# A nanobody against a gammaproteobacterial glyoxalase

The nanobody covered a patch of β-strands and an adjoining loop on its target, a glyoxalase from Gammaproteobacteria. The surface was rich in aromatic and aliphatic side chains, with polar groups among them. All structures here, and every gain, loss or lack of effect, were computed rather than measured.

Target sequence: MRSIEDFKPFVPSKDYETSKAFYQCMGFTVSWDASEVCEIDTGFGYRFLLLPKNHNNYGESLMLHFMVDSAQAWHDHFESVELCKKFPMTRTAPPTLQPWGLLVAYVWDPAGVLLHFAERPDTDARRQDAGESSSDMSE

Starting nanobody: QLQLVESGGGLVQAGGSMRLSCAASGSGSSYSDGWHRQAPGKQRELVAAILGEALIYDDSVKGRFTISRDNTKNTVYLQMNSLKVEDTAVYYCARDLQRGYQITNYWGQGTQVTVSS

Backbone model:
């Protein structure tokens, strides 16, 4: 039997402490920090490793794609915590339907890493959903 | 500003073929391109897209439709073969451009495709 126990991409930073603070402001946690690498835990079962290096501006070429239940809820959260006011080198964009078919809110982190908070726009699932795995688990 | 103009729509019999074109006016590198459609009383849905070098198709059109791009003409195409009445819709092209920390989405006005039995 083969298994993969975890999967964690390495994410660069220009300023390690600034990037840690940025992700904490976004609502993620630093689960451990070994000074040359830390783990950013999203709190949703996914983690990545933050590095203090940004060789050849690699961050500006890196993209992370998060499939989410609501792109708007994530965008509203970024506004509510004043993410880009606190980190003026960063940007967000509100969710819009992309040419490739997902509804995406964008975030550019302090190193220029592009984060997608992407929602599948098929609303037929909302009409047919009897409460299974749907994002609307509450009343 | 980028403007997108669809052409090639119209009336076609079931089993027939049709080619849609989406000509872009203006300069700039595309981040992605797509064709969407909206049938009466339904929500707009993805038909096909180009994301980088990846081609993406809705399951309902796989094997029948082909998306392609001609960079020299700045035009994106949708070749539609083996057309079905269910393909009847307004077809919209879309493109985005990335400039620094901005991604801007552009949509065409749409072109009607009517497939008769």
């Amino acid at each position: 039997m083969r298994s993969i126990e975890d999967f964690k991409p390495f994410v660069p930073s220009k300023d390690y402490e600034t990037s840690k603070a940025f992700y904490q402001c976004m609502g993620f946690t630093v689960s451990w920090d070994a000074s040359e690498v830390c783990e950013i835990d999203t709190g949703f079962g996914y983690r990545f490793l933050l590095l203090p290096k940004n060789h050849n501006n690699y961050g500006e070429s890196l993209m992370l794609h998060f499939m989410v239940d609501s792109a708007q809820a994530w965008h509203d959260h970024f506004e509510s915590v004043e993410l880009c006011k606190k980190f003026p080198m960063t940007r967000t964009a509100p969710p819009t339907l992309q040419p490739w078919g997902l509804l995406v809110a964008y975030v550019w982190d302090p190193a220029g890493v592009l984060l997608h908070f992407a929602e599948r726009p098929d609303t037929d699932a909302r009409r047919q959903d009897a409460g299974e795995s749907s994002s609307d688990m509450s009343e | 500003q980028l403007q997108l103009v669809e052409s090639g729509g119209g009336l076609v019999q079931a089993g027939g073929s049709m080619r849609l074109s989406c000509a872009a006016s203006g300069s700039g590198s595309s981040y992605s391109d797509g064709w969407h459609r909206q049938a009466p009383g339904k929500q707009r849905e993805l038909v096909a897209a180009i994301l980088g070098e990846a081609l993406i198709y809705d399951d309902s059109v796989k094997g029948r439709f082909t998306i392609s791009r001609d960079n020299t003409k700045n035009t994106v195409y949708l070749q539609m073969n083996s057309l079905k009445v269910e393909d009847t819709a307004v077809y919209y092209c879309a493109r985005d451009l990335q400039r620094g920390y901005q991604i801007t989405n552009y949509w065409g006005q749409g072109t009607q495709v009517t497939v008769s039995s």

Numbering runs sequentially along each chain and follows no antibody scheme. At the start, the target's loop residues Pro99, Trp100 and Gly101 lay against the binder's Ser32, His36, Leu46, Ala49, Leu51, Ala94 and Asp96. On the strands, the target's Tyr106 and Trp108 met CDR3, while its Met63 and His116 met the binder's Tyr31.

## CDR3 and the surroundings of the target loop

The binder was given I103V, and the predicted outcome was a decline in binding. Ile103 in CDR3 had rested on the target's Tyr106 and Trp108. The variant could not be placed reliably, so its contacts are unknown, but valine is one carbon smaller and probably covered those rings less well.

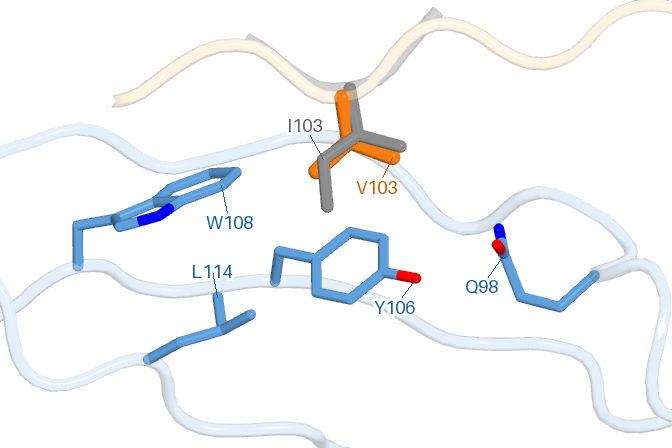
I103V is shown with the old side chain in gray, the new one in orange, and the target's Gln98, Tyr106, Trp108 and Leu114 in blue. Dashes in these pictures mark polar contacts in a single prediction; a bond that most other predictions lack is treated as absent in the text.

When S32M was modeled in the starting design, the complex was destabilized. The small CDR1 serine had sat directly against the target's Trp100, and with methionine no convincing arrangement emerged. Methionine often suits an aromatic neighbor, but there may have been no room for it here.

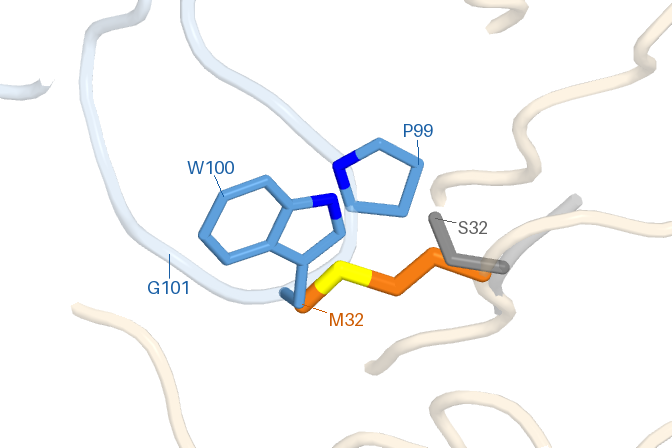
S32M is laid onto the earlier design's pose beside the target's Pro99, Trp100 and Gly101.

Introduced into the same design, D96Y impaired predicted binding. Asp96 in CDR3 had leaned on the target's Pro99, whereas the tyrosine variant had no well-defined binding mode. A bulky ring plausibly crowded the loop.

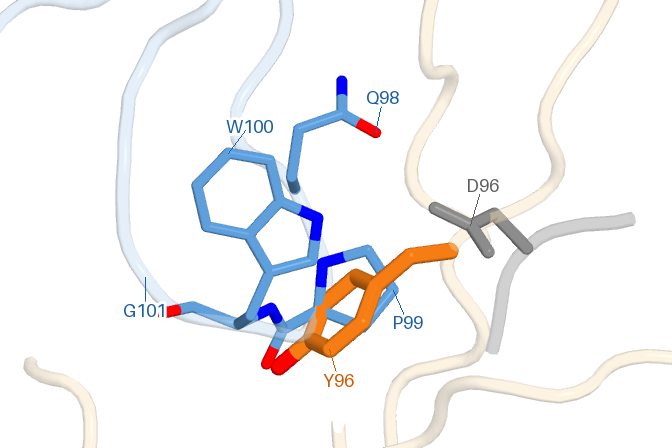
D96Y is superimposed on the earlier pose, with target residues Gln98 through Gly101.

In the mutant A94V/Y101G, computed binding was diminished, leaving the starting design as the running best. Within CDR3, Ala94 had contacted the target's Pro99, and Tyr101 its Trp108 and Gly112. Valine adds bulk beside the proline, while glycine removes a ring and loosens the backbone. Either could have been responsible, and the modeled complex was too uncertain to say more.

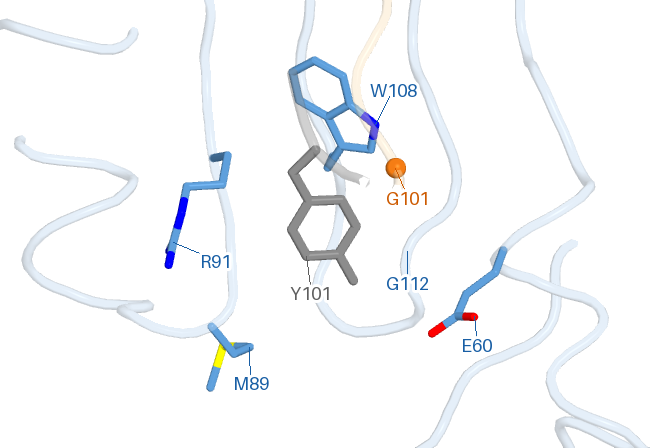
Y101G is shown near the target's Glu60, Met89, Arg91, Trp108 and Gly112.

The pair L51M/D96G was made next, and the outcome was a predicted improvement. Met51 in CDR2 lay on the target's Trp100 as leucine had, while Gly96 only grazed the Pro99 that aspartate had pressed against. Elsewhere, the binder's Tyr31 gained contact with the target's Leu114, and the binder's Asn105 formed a hydrogen bond to the target backbone at Leu97. Removing a charge beside the proline may have let the surfaces settle together, although neither substitution was tested alone. Both were carried forward in the new running best.

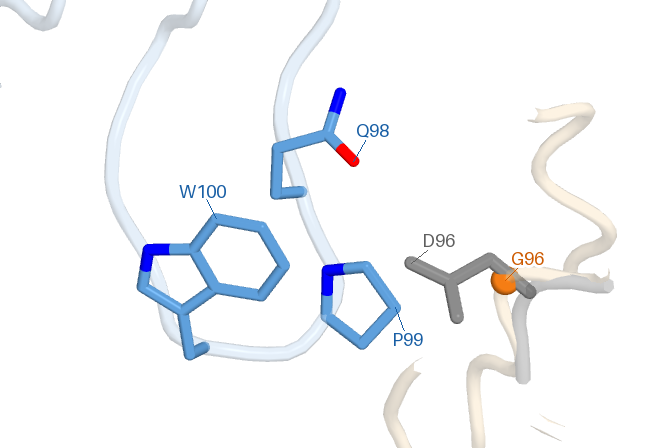
D96G is shown beside the target's Gln98, Pro99 and Trp100.

## Around the target's tryptophans

When Q98E was modeled on that background, the complex was greatly destabilized. The binder's Gln98, in CDR3, had only brushed the target's Trp108, and the glutamate variant found no dependable placement. A carboxylate is costly to desolvate near a hydrophobic surface, but so light a contact does not explain so large a loss.

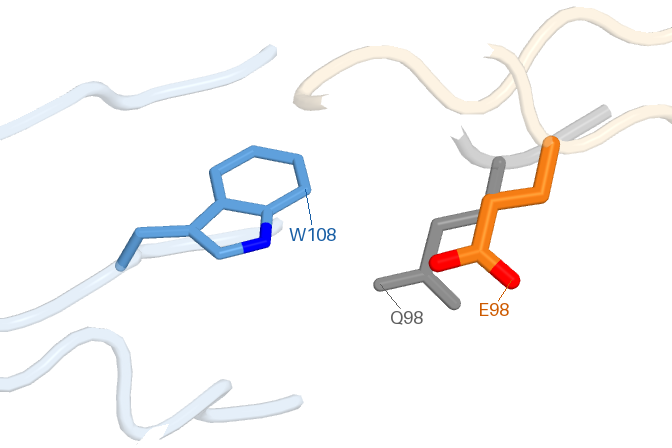
The binder's Q98E is shown with the target's Trp108.

Introduced together into CDR2, I56V/D58K severely impaired predicted binding. Ile56 had made marginal contact with the target's Trp100, and Asp58 had no consistent partner on the target. After the shortening and charge reversal, the binder's position was uncertain. The old contacts offer little explanation.

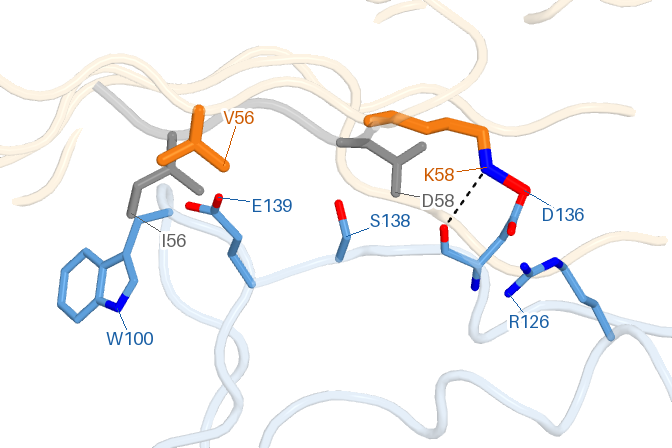
I56V/D58K is shown with the target's Trp100, Arg126, Asp136, Ser138 and Glu139.

The mutant I103M showed diminished binding in the model. Methionine still reached the target's Tyr106 and Trp108, but over in CDR1, Tyr31 lost its packing with the target's Met63 and Leu114 and its hydrogen bond to His116. The longer, unbranched chain may have altered how the binder sat. Since valine had also fared worse, this site seemed to prefer both the size and the shape of isoleucine, which was kept.

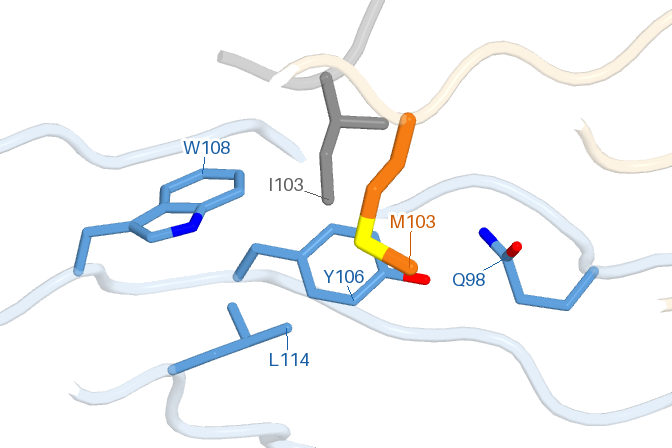
I103M is shown against the target's Gln98, Tyr106, Trp108 and Leu114.

## CDR2 and the neighboring strands

The substitution M51F was made in CDR2, and predicted binding improved. Methionine had contacted only the target's Trp100, whereas phenylalanine kept that contact and also reached His116. A broad, rigid ring probably bridged the two target rings better than a flexible chain could. This variant became the running best.

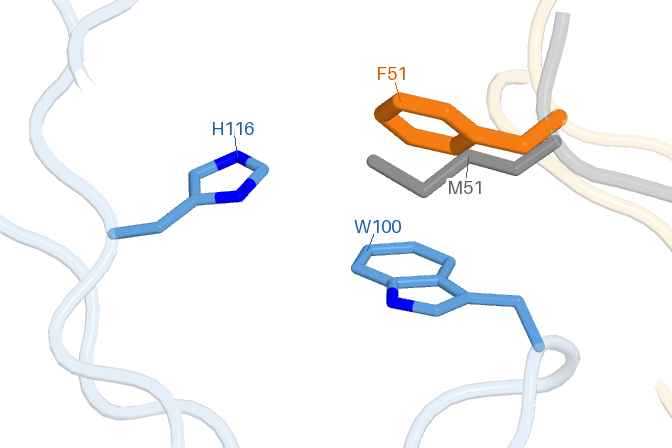
M51F is shown with the target's Trp100 and His116.

When G52L was added to the model, the complex was stabilized. Gly52 had made no lasting contact, but leucine lay against the target's Met63, a natural pairing of two hydrophobic side chains. The framework residue Gln43 also regained a contact with the target's Thr123 that had been present at the start. The extra nonpolar burial likely explained the gain, and Leu52 joined Phe51 and Gly96 in the running best.

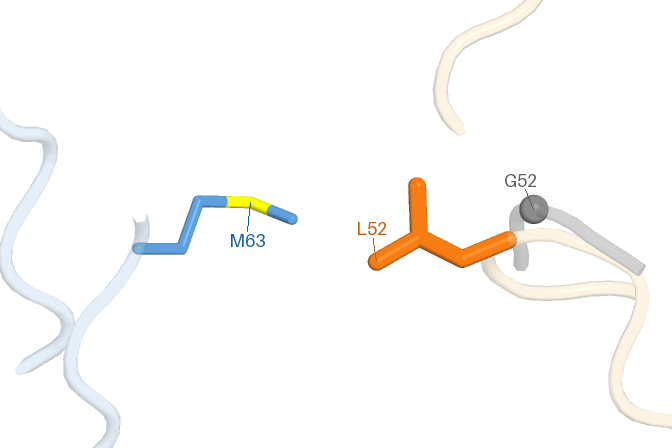
G52L is shown next to the target's Met63.

## CDR3, CDR1 and the face around Trp100

Introduced into this binder, R99S had essentially no effect on predicted binding. Neither arginine nor serine engaged the target steadily from this CDR3 position. The contact between the binder's Gln43 and the target's Thr123 disappeared without evident cost, suggesting that it contributed little. The running best kept Arg99.

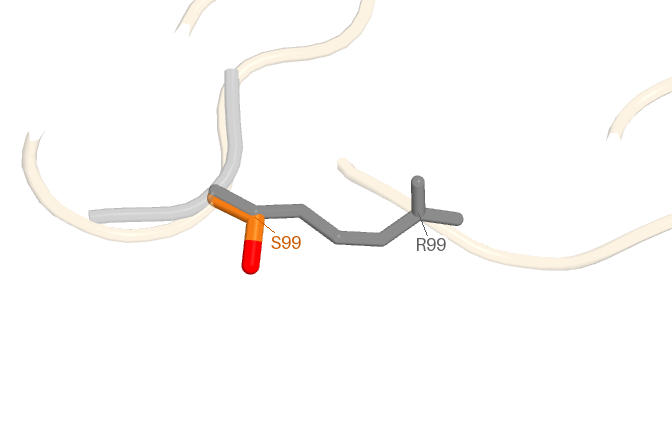
R99S is shown with no target residue close enough to be drawn.

In the mutant F51E/G96Q, computed binding was sharply diminished. Phe51 had spanned the target's Trp100 and His116, and Gly96 had just skimmed Pro99, but the variant gave no trustworthy structure of the complex. It exchanged an aromatic face for a charge and put a side chain back beside the proline. Both could have hurt, and their shares cannot be separated.

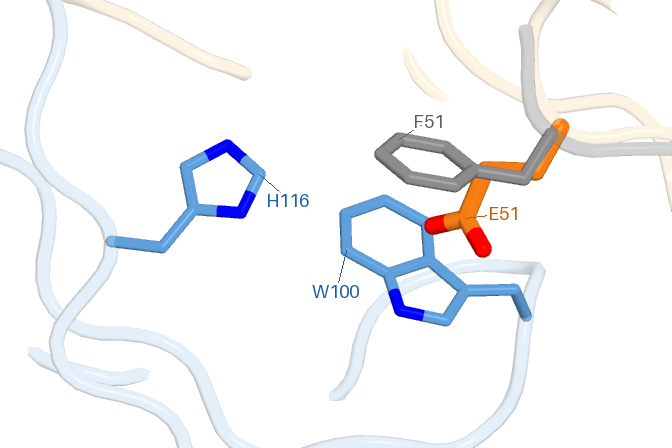
F51E is overlaid on the earlier design's pose, with the target's Trp100 and His116.

The running best was given S32H, and the outcome was a steep predicted decline. Ser32 by then nestled against both Pro99 and Trp100 of the target, and the histidine variant could not be positioned with confidence. Histidine and methionine differ chemically but are both much larger than serine, so limited space was the simplest reading of the two results.

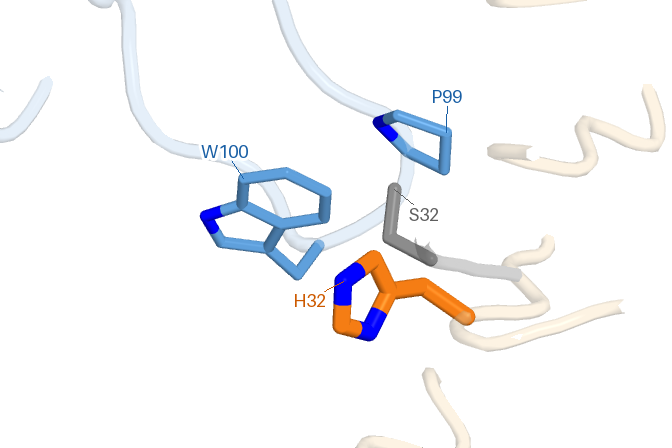
S32H is shown beside the target's Pro99 and Trp100.

When Y31I/R95L was modeled, the complex was strongly destabilized. Tyr31 in CDR1 had touched the target's Met63, Trp100, Tyr106 and Leu114 and hydrogen-bonded to His116. Isoleucine held none of these contacts, and the binder shifted on the surface. At CDR3 position 95, leucine made the same faint contact with the target's Pro99 as arginine. Loss of the tyrosine was the more visible cause, though R95L may have contributed.

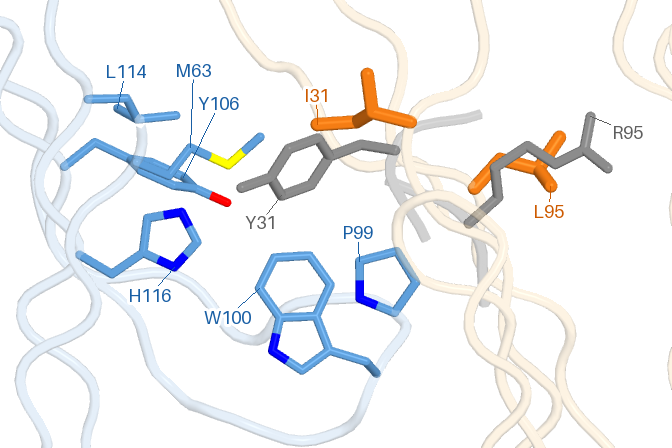
Y31I/R95L is shown with the target's Met63, Pro99, Trp100, Tyr106, Leu114 and His116.

Introduced at the same positions, Y31E/R95E greatly impaired predicted binding. Glu31 found no stable partner in the largely nonpolar site that tyrosine had filled, and Glu95 stayed at the fringe of the target's Pro99. The binder's Leu52 also lost the target's Met63, and Tyr101 lost the target's Gly112. Neither an aliphatic nor an acidic residue appeared able to replace the ring and its hydroxyl, but Arg95 was changed in both variants, so the tyrosine's role remained an inference.

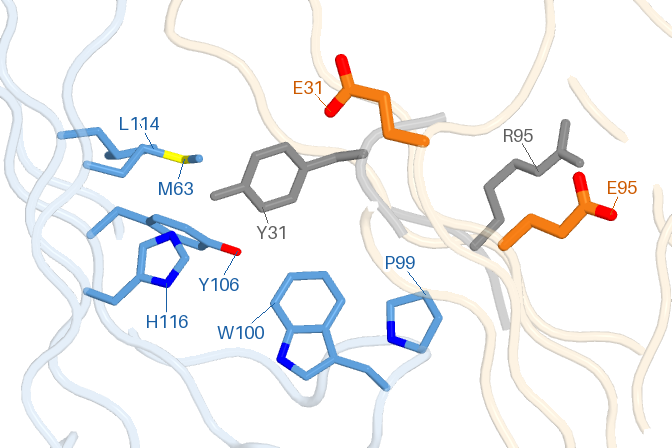
Y31E/R95E is shown among the target's Met63, Pro99, Trp100, Tyr106, Leu114 and His116.

## The interface as a whole

The best design overall differed from the start by L51F/G52L/D96G. Its predicted binding was far better, and its interface was modeled with moderate confidence.

Final nanobody: QLQLVESGGGLVQAGGSMRLSCAASGSGSSYSDGWHRQAPGKQRELVAAIFLEALIYDDSVKGRFTISRDNTKNTVYLQMNSLKVEDTAVYYCARGLQRGYQITNYWGQGTQVTVSS

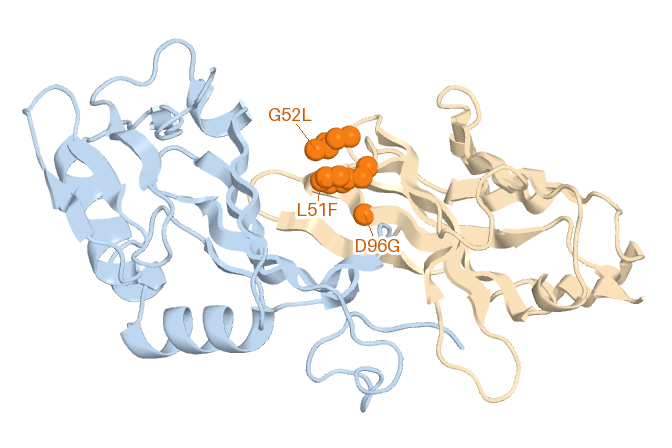
The whole final complex is shown with the target in pale blue, the binder in pale orange, and side chains that differ from the start as orange spheres.

The predictions favored a binder that left room for the target's Pro99 and Trp100 while covering the hydrophobic surface around them. Room came from small binder residues: serine at 32 and, on evidence drawn partly or wholly from paired substitutions, glycine at 96 and alanine at 94. Coverage came from phenylalanine at 51 across the target's Trp100 and His116, leucine at 52 on its Met63, and isoleucine at 103 on its Tyr106 and Trp108. The binder's Tyr31 and Tyr101 each combined broad packing with hydrogen bonding, though neither was varied alone. Its His36 and Asn105, never varied, hydrogen-bonded to the target backbone.

The predictions disfavored bulk beside the target loop, a shorter or unbranched chain at binder position 103, and variants that stripped aromatic rings from the interface. Sparse contact did not make a position safe to change: R99S was tolerated, but Q98E and I56V/D58K brought large predicted losses.